# Reading a nanobody interface on CutA

We start with a 112-residue nanobody docked on CutA, a divalent-cation tolerance protein from Pseudomonadota. All structures and binding effects here are computed; none is measured.

Target: MAVIAVLTNLPDSETAFNLAREVVHLRLAACANVLAPATSFYRWEGREEQATEVPVLIKSTPECYVRLESAIRKLHPYSLPEIIAWPLEGSPAYLRWVEQECQPEGAAVPKP

Starting binder: EVQLVESGGGLVQAGGSLRLSCVASGITFGSNMQAWYRQPPGNERDWVATILQSGPFYADSVKGRFTVSRDNAKNTLYLQMNSLEPEDTATYYCWDSSASIWGQGTLVTVSS

The two are predicted to dock like this:
């Protein structure tokens, strides 16, 4: 099985802490790191913009992804939140720990 | 309107093969993440595969037997299912990350 990183940027520390706590509590992530604030530069609706954001780096699995994205969307204050993911390589013991801690069956999957 | 429509399900004997399709309208698959899930009769929805741009990831129970692929010209996601077993009997659903949406599902029945 594989481990993925998921990155999202929150507008402030309070929302970042709440999101990080919840995804670990729901067992949709083994770990969520709330990082130091970042300055984001981007284009939005034809304008160049800048904002201070708080990154949250989440360690999870491909199995969790659908439920994890759903949880992030519910907790994220933005209408178009940044949610990006990539596969991780790393120490086998750590990756196994991530897989063991992620137990998505307890979190709801939206019905079709 | 964004819609996903699964097709290709049916009745097949154990050891047989099926190819499922998921056709999208209102969105373009090529840059999004997708997943296949299945719901066996009377059970919760089980993860089958998650498709990242870096490649697909599969549940242990289907590795080596199932293959996902994407045809961007047809805006279609495929699930090739080989060496089917009675335990593969389920309604199969596709999911796309753009609006966290599901298709209606397609029923696969594998007889012994």
């Amino acid at each position: 099985m594989a481990v993925i990183a998921v990155l999202t940027n929150l507008p402030d520390s309070e929302t970042a802490f709440n999101l990080a706590r919840e995804v670990v509590h729901l067992r949709l992530a083994a770990c969520a790191n709330v990082l130091a604030p970042a300055t984001s530069f981007y284009r939005w609706e034809g304008r160049e913009e800048q904002a201070t954001e708080v990154p949250v780096l989440i360690k999870s699995t491909p199995e969790c992804y659908v439920r994890l994205e759903s949880a992030i969307r519910k907790l994220h204050p933005y209408s178009l939140p940044e949610i990006i993911a990539w596969p991780l390589e790393g120490s086998p013991a750590y990756l196994r720990w991530v897989e063991q801690e992620c137990q998505p069956e307890g979190a709801a999957v939206p019905k079709p | 309107e964004v819609q996903l429509v699964e097709s290709g399900g049916g009745l097949v004997q154990a050891g047989g093969s099926l190819r499922l399709s998921c056709v999208a309208s209102g969105i373009t698959f090529g840059s999004n993440m997708q997943a296949w899930y299945r719901q066996p009769p009377g059970n919760e929805r089980d993860w089958v595969a998650t498709i990242l741009q870096s490649g697909p990831f599969y549940a242990d129970s289907v590795k080596g037997r199932f293959t996902v692929s994407r045809d961007n010209a047809k805006n279609t996601l495929y699930l090739q299912m080989n060496s089917l077993e009675p335990e593969d009997t389920a309604t199969y659903y596709c999911w796309d990350s753009s609006a966290s949406i599901w298709g209606q599902g397609t029923l696969v029945t594998v007889s012994s």

Numbering runs sequentially along each chain, without an antibody scheme. The binder's M33, Y37, W47, T50 and W95 lie against the target helix spanning P62 to E69. In CDR3, S97 and S100 hydrogen-bond to target R73, and S100 also to E69. CDR2 reaches target P87, while framework R45 and W102 meet the target's C-terminal tail.

## 1. G55E/F57Y

In CDR2, G55 has no steady contact, and F57 rests against target A2, P62 and P87. Should G55E/F57Y be adopted, the target is predicted to be held more tightly, so this becomes the running best.

Y57 keeps A2 and P62, and E55 finds no lasting partner. Binder L52 gains target W86 and binder Q53 gains P87, although T50 loses its hydrogen bond. CDR2 may sit better, but neither substitution can take sole credit.

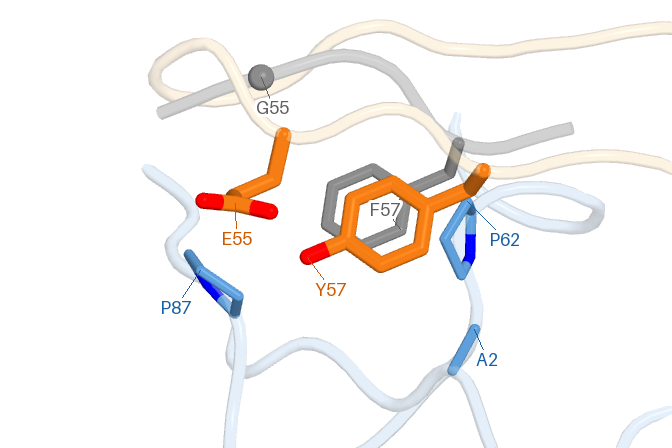
F57Y and G55E near target A2, P62 and P87, with old side chains gray, new ones orange and target residues blue. Dashes in these pictures mark polar contacts in a single prediction; the discussion ignores those that don't recur across predictions.

## 2. L52I/S100Q

Binder L52 lies on target W86 and P87, and S100 hydrogen-bonds to target E69. Note: L52I/S100Q is expected to weaken the complex.

Q100 bonds to both E69 and R73, but I52 only grazes target I4 and P87, and binder Q53 leaves P87. Lost CDR2 packing plausibly outweighs the polar gain.

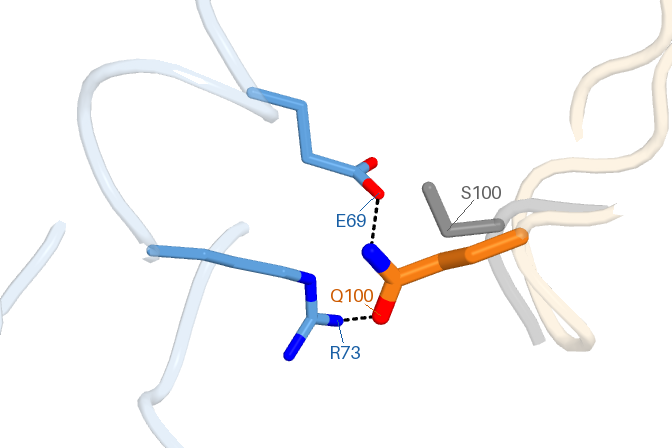
S100Q beside target E69 and R73.

## 3. Y57G

The binder's Y57 ring covers target A2 and P62. My prediction is that Y57G strengthens binding, and it becomes the running best.

G57 merely brushes target M1, but binder T50 and L52 now pack against M1, and E55 reaches target P87. Binder W95 and W102 give up target E69 and V66, respectively. Removing the ring may let the target's N-terminus settle against CDR2.

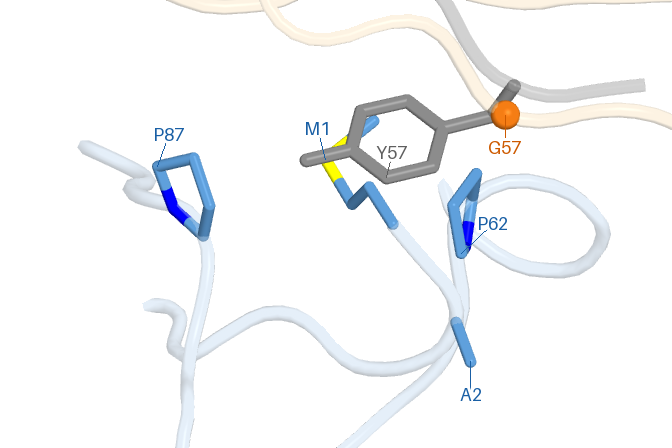
Y57G near target M1, A2, P62 and P87.

## 4. T50E

Binder T50, in CDR2, sits against target M1 and P62. The T50E variant is predicted to bind far worse.

No reliable pose emerges. A longer, charged side chain likely suits this snug site poorly, especially near target E63.

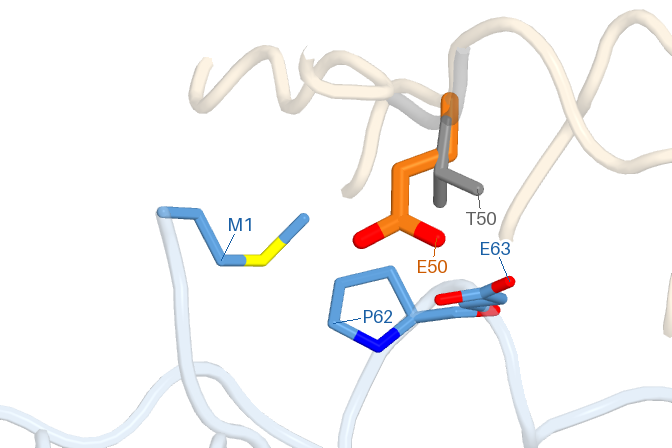
T50E laid onto the earlier pose, with target M1, P62 and E63.

## 5. M33V/G57Y

M33, in CDR1, touches target Y65, while G57 skims target M1. With M33V/G57Y, the predicted association seems to hold, and the running best stays.

V33 keeps Y65. The restored ring regains target A2 and P62, while binder T50 and L52 lose M1. Binder Y37 and T50 gain hydrogen bonds to the target backbone. Since tyrosine alone fares worse than glycine, V33 may be compensating.

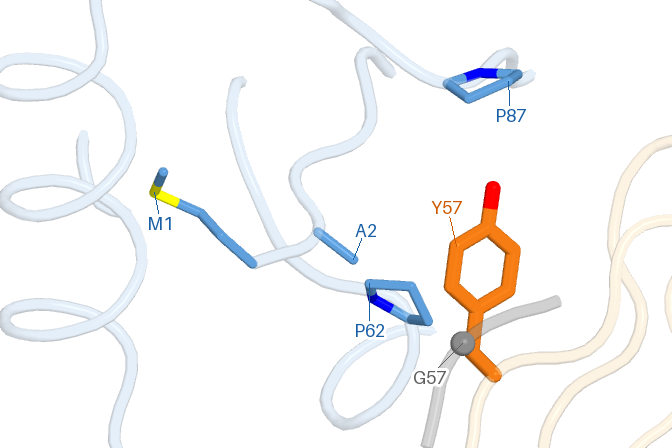
G57Y near target M1, A2, P62 and P87.

## 6. G57Y/S98A

Binder G57 again starts by skimming target M1, and S98, in CDR3, has no steady partner. Against the target, G57Y/S98A makes for a worse predicted binder.

A98 finds no partner either. Y57 returns to target A2 and P62, while CDR2 loses packing on M1 and P87. This reverses the contact changes of mutant 3, making the ring the likelier cause.

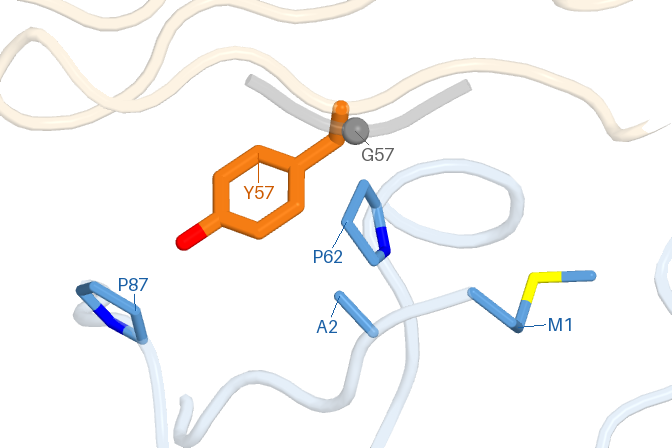
G57Y with target M1, A2, P62 and P87.

## 7. L52D

Binder L52 nestles among target M1, A85, W86 and P87. Should L52D be adopted, the target is predicted to be held far more weakly.

The complex has no dependable pose. Burying a carboxylate on this nonpolar patch presumably costs hydration with little in return.

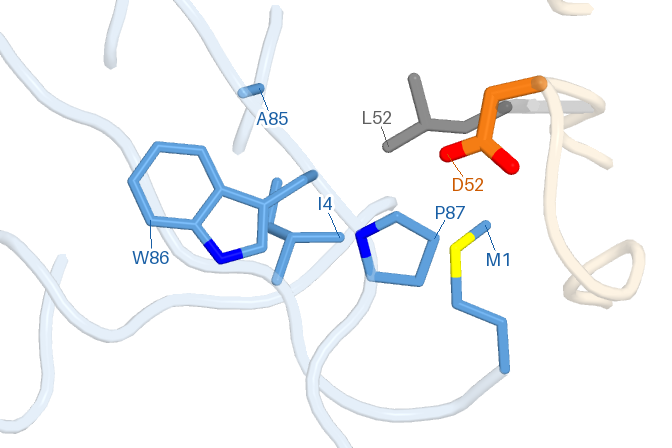
L52D laid onto the earlier pose, facing target M1, I4, A85, W86 and P87.

## 8. L52I/S54K

Binder L52 covers that same patch, while nearby S54 has no steady contact. Note: L52I/S54K is expected to weaken the complex.

I52 keeps target M1 and P87 but loses A85 and W86, and K54 engages nothing consistently. Both isoleucine mutants lose W86, suggesting that shape matters alongside hydrophobicity, though neither isolates L52I.

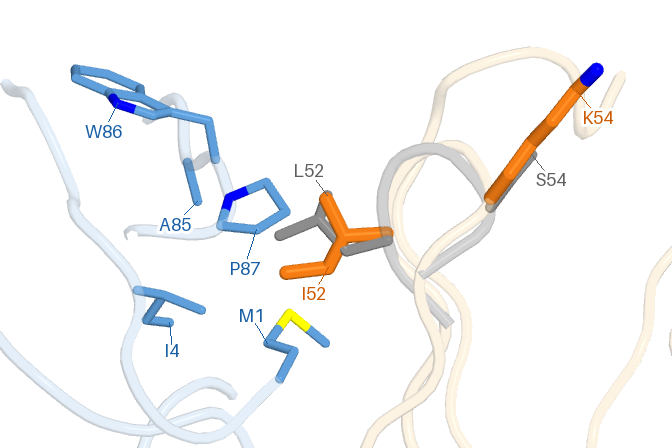
L52I and S54K near target M1, I4, A85, W86 and P87.

## 9. W95Y

W95, in CDR3, leans on target Y65 and V66. My prediction is that W95Y leaves binding about unchanged, so tryptophan stays.

Y95 retains only V66. A smaller aromatic ring apparently suffices here.

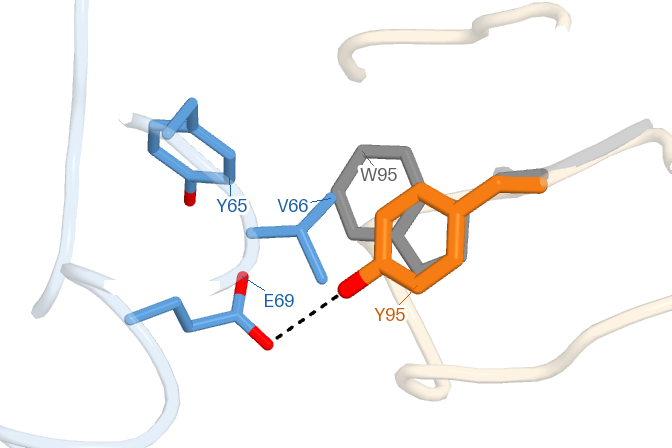
W95Y beside target Y65, V66 and E69.

## 10. E55V

Binder E55 touches target M1 and P87, close to the like charge of target E89. The E55V variant is expected to bind about equally and is not kept.

V55 preserves both contacts without the charge, so any repulsion seems to cost little.

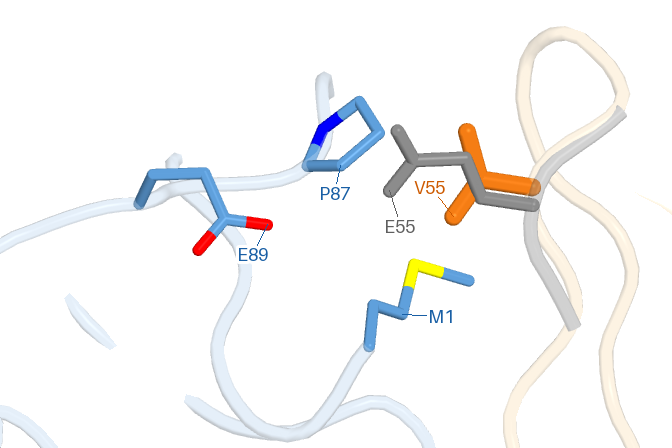
E55V near target M1, P87 and E89.

## 11. Q53I/S100K

Binder Q53 rests on target P87, and S100 hydrogen-bonds to target E69. With Q53I/S100K, the predicted association seems to deteriorate sharply.

No trustworthy pose remains. Lysine could be repelled by target R73, or isoleucine could disturb CDR2; we cannot separate the two.

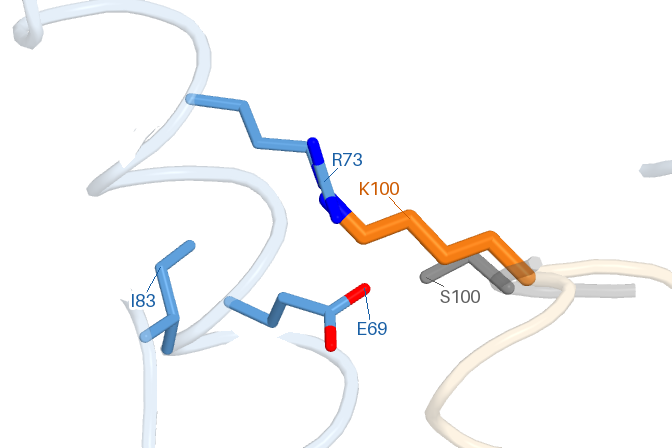
S100K laid onto the earlier pose, near target E69, R73 and I83.

## 12. L52N/P56Q

Binder L52 fills the nonpolar patch, and P56 shares a backbone hydrogen bond with target M1. Against the target, L52N/P56Q makes for a much worse predicted binder.

The pose is unresolved. A polar amide at 52 may suffer as aspartate does, although P56Q could contribute.

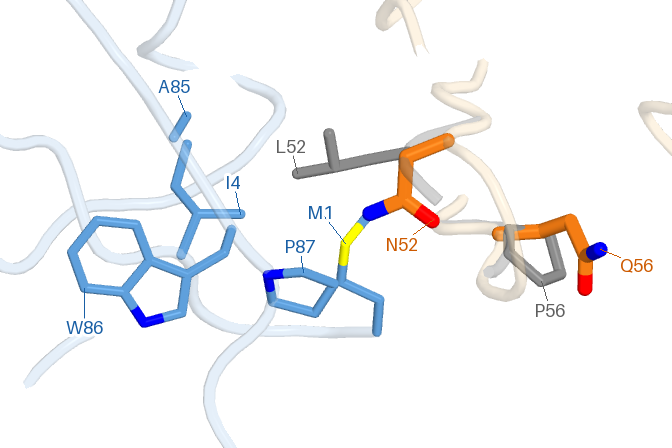
L52N and P56Q laid onto the earlier pose, near target M1, A85, W86 and P87.

## 13. L52F/S100F

Binder L52 contacts target M1 and A85 through P87, while S100 bonds to target E69. Should L52F/S100F be adopted, the target is predicted to be held far more weakly.

No convincing pose appears. Phenylalanine may be too bulky at 52, and at 100 it cannot replace serine's hydroxyl. Either could be responsible.

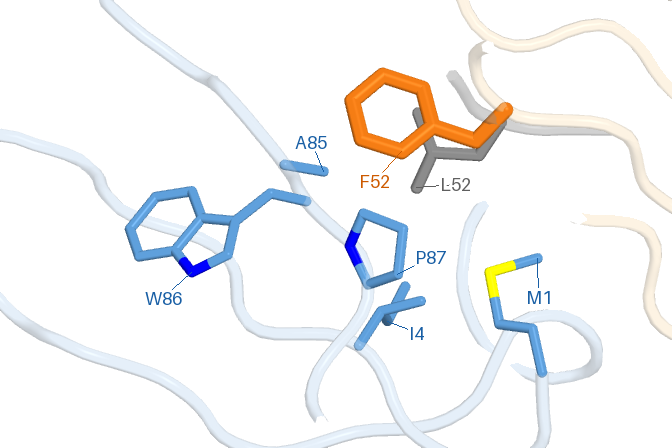
L52F laid onto the earlier pose, facing target M1, I4, A85, W86 and P87.

## 14. L52S/G57P

Binder L52 packs around target W86, and G57 lightly touches target M1. Note: L52S/G57P is expected to weaken the complex greatly.

The binder cannot be placed with confidence. Serine offers little nonpolar surface and proline restricts the backbone, so both may unsettle CDR2.

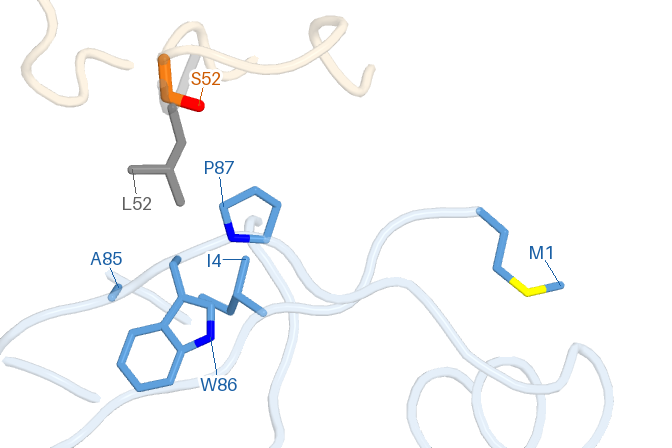
L52S near target M1, I4, A85, W86 and P87.

## 15. P56I

Binder P56 meets target M1 through a backbone hydrogen bond. My prediction is that P56I leaves binding about unchanged, so proline stays.

I56 keeps the bond, which evidently does not require proline's ring.

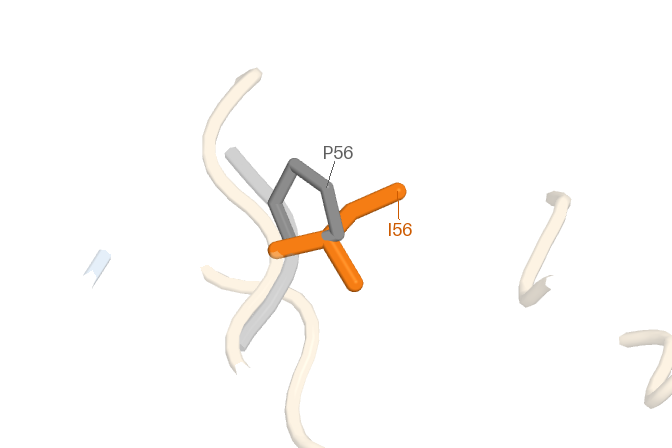
P56I, with no target residue close enough to be drawn.

## 16. M33V/L52V

Binder M33 touches target Y65, and L52 spans target M1, A85, W86 and P87. The M33V/L52V variant is predicted to bind better and becomes the running best.

V33 keeps Y65, and V52 releases only P87, retaining the A85 and W86 contacts that isoleucine loses. Binder T50 and S97 regain hydrogen bonds to target P62 and R73, and W95 reaches target E69. Smaller side chains may allow closer seating, but the credit belongs to the pair.

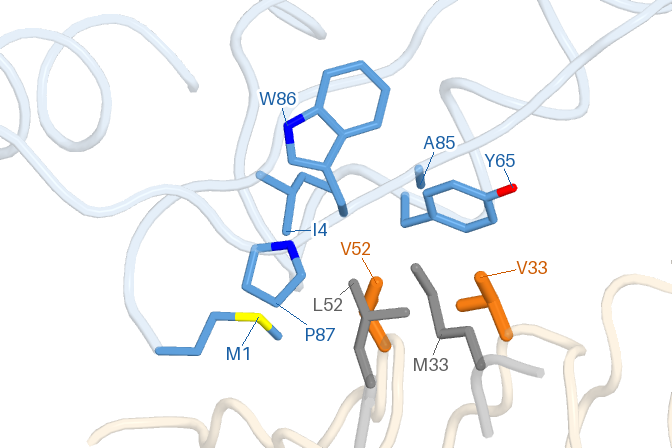
L52V and M33V near target M1, Y65, A85, W86 and P87.

## 17. A35Q

A35, in CDR1, makes only glancing contact with target V66. With A35Q, the predicted association seems to deteriorate sharply.

Q35 gains a hydrogen bond to the target's P62 backbone. However, binder S97 loses its bond to R73, and Y37 and W102 lose target V109 and V66, respectively. The longer side chain may wedge the surfaces apart.

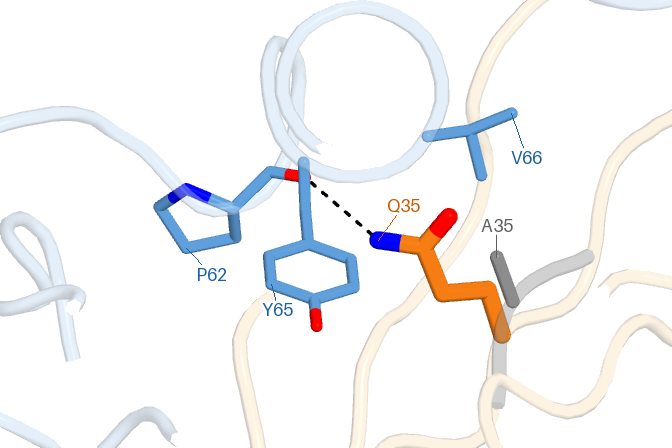
A35Q beside target P62, Y65 and V66.

## 18. P56L/S100P

Binder P56 bonds to the backbone of target M1, and S100 to target E69 and R73. Against the target, P56L/S100P makes for a much worse predicted binder.

L56 has no steady contact, binder V52 trades target M1 for I4, and P100 merely rests on R73. The lost hydrogen bonds offer a likely explanation, though neither substitution is isolated.

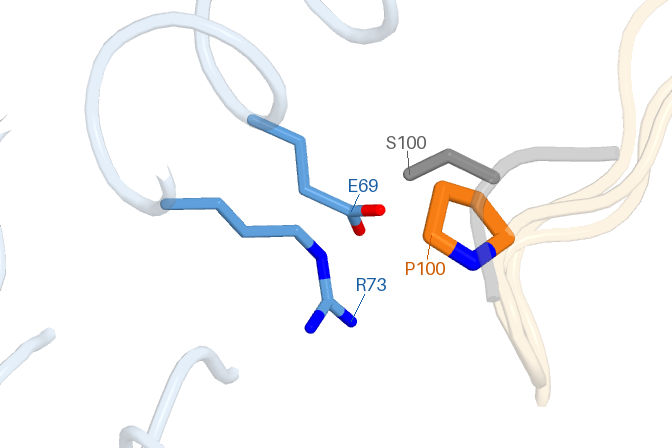
S100P beside target E69 and R73.

## What CutA wants from a binder

The best design overall is mutant 16, carrying M33V/L52V/G55E/F57G relative to the start. It is predicted to bind far better than the starting binder, with moderate confidence in the modelled interface.

Final binder: EVQLVESGGGLVQAGGSLRLSCVASGITFGSNVQAWYRQPPGNERDWVATIVQSEPGYADSVKGRFTVSRDNAKNTLYLQMNSLEPEDTATYYCWDSSASIWGQGTLVTVSS

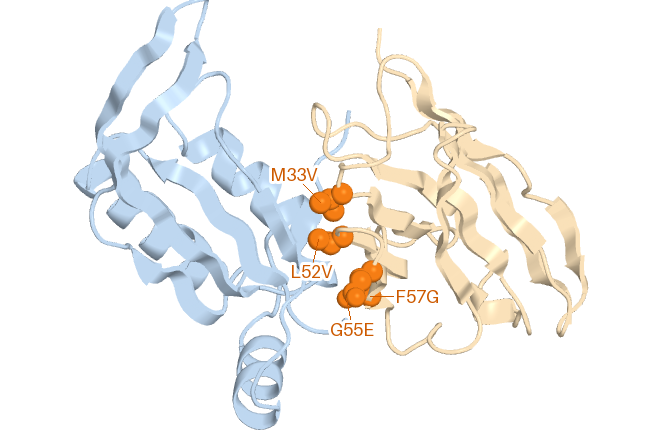
The final complex, with the target pale blue, the binder pale orange and side chains that differ from the start as orange spheres.

The predictions favor a compact aliphatic residue at binder position 52, facing target M1, A85 and W86. Valine and leucine serve, whereas isoleucine, phenylalanine and polar residues appear only in poorer mutants. They also favor glycine over tyrosine at 57, threonine at 50 and alanine at 35.

Along the target helix, the favored design places valine at 33 and an aromatic at 95, with S97 bonding to target R73 and S100 to both E69 and R73. Its framework Y37, W47 and W102 cover the helix and tail, though they remain untested. Binder position 55 tolerates valine, and 56 tolerates isoleucine.

Above all, the predictions argue against acidic residues at 50 or 52 and added bulk at 35, even when that bulk brings a new hydrogen bond.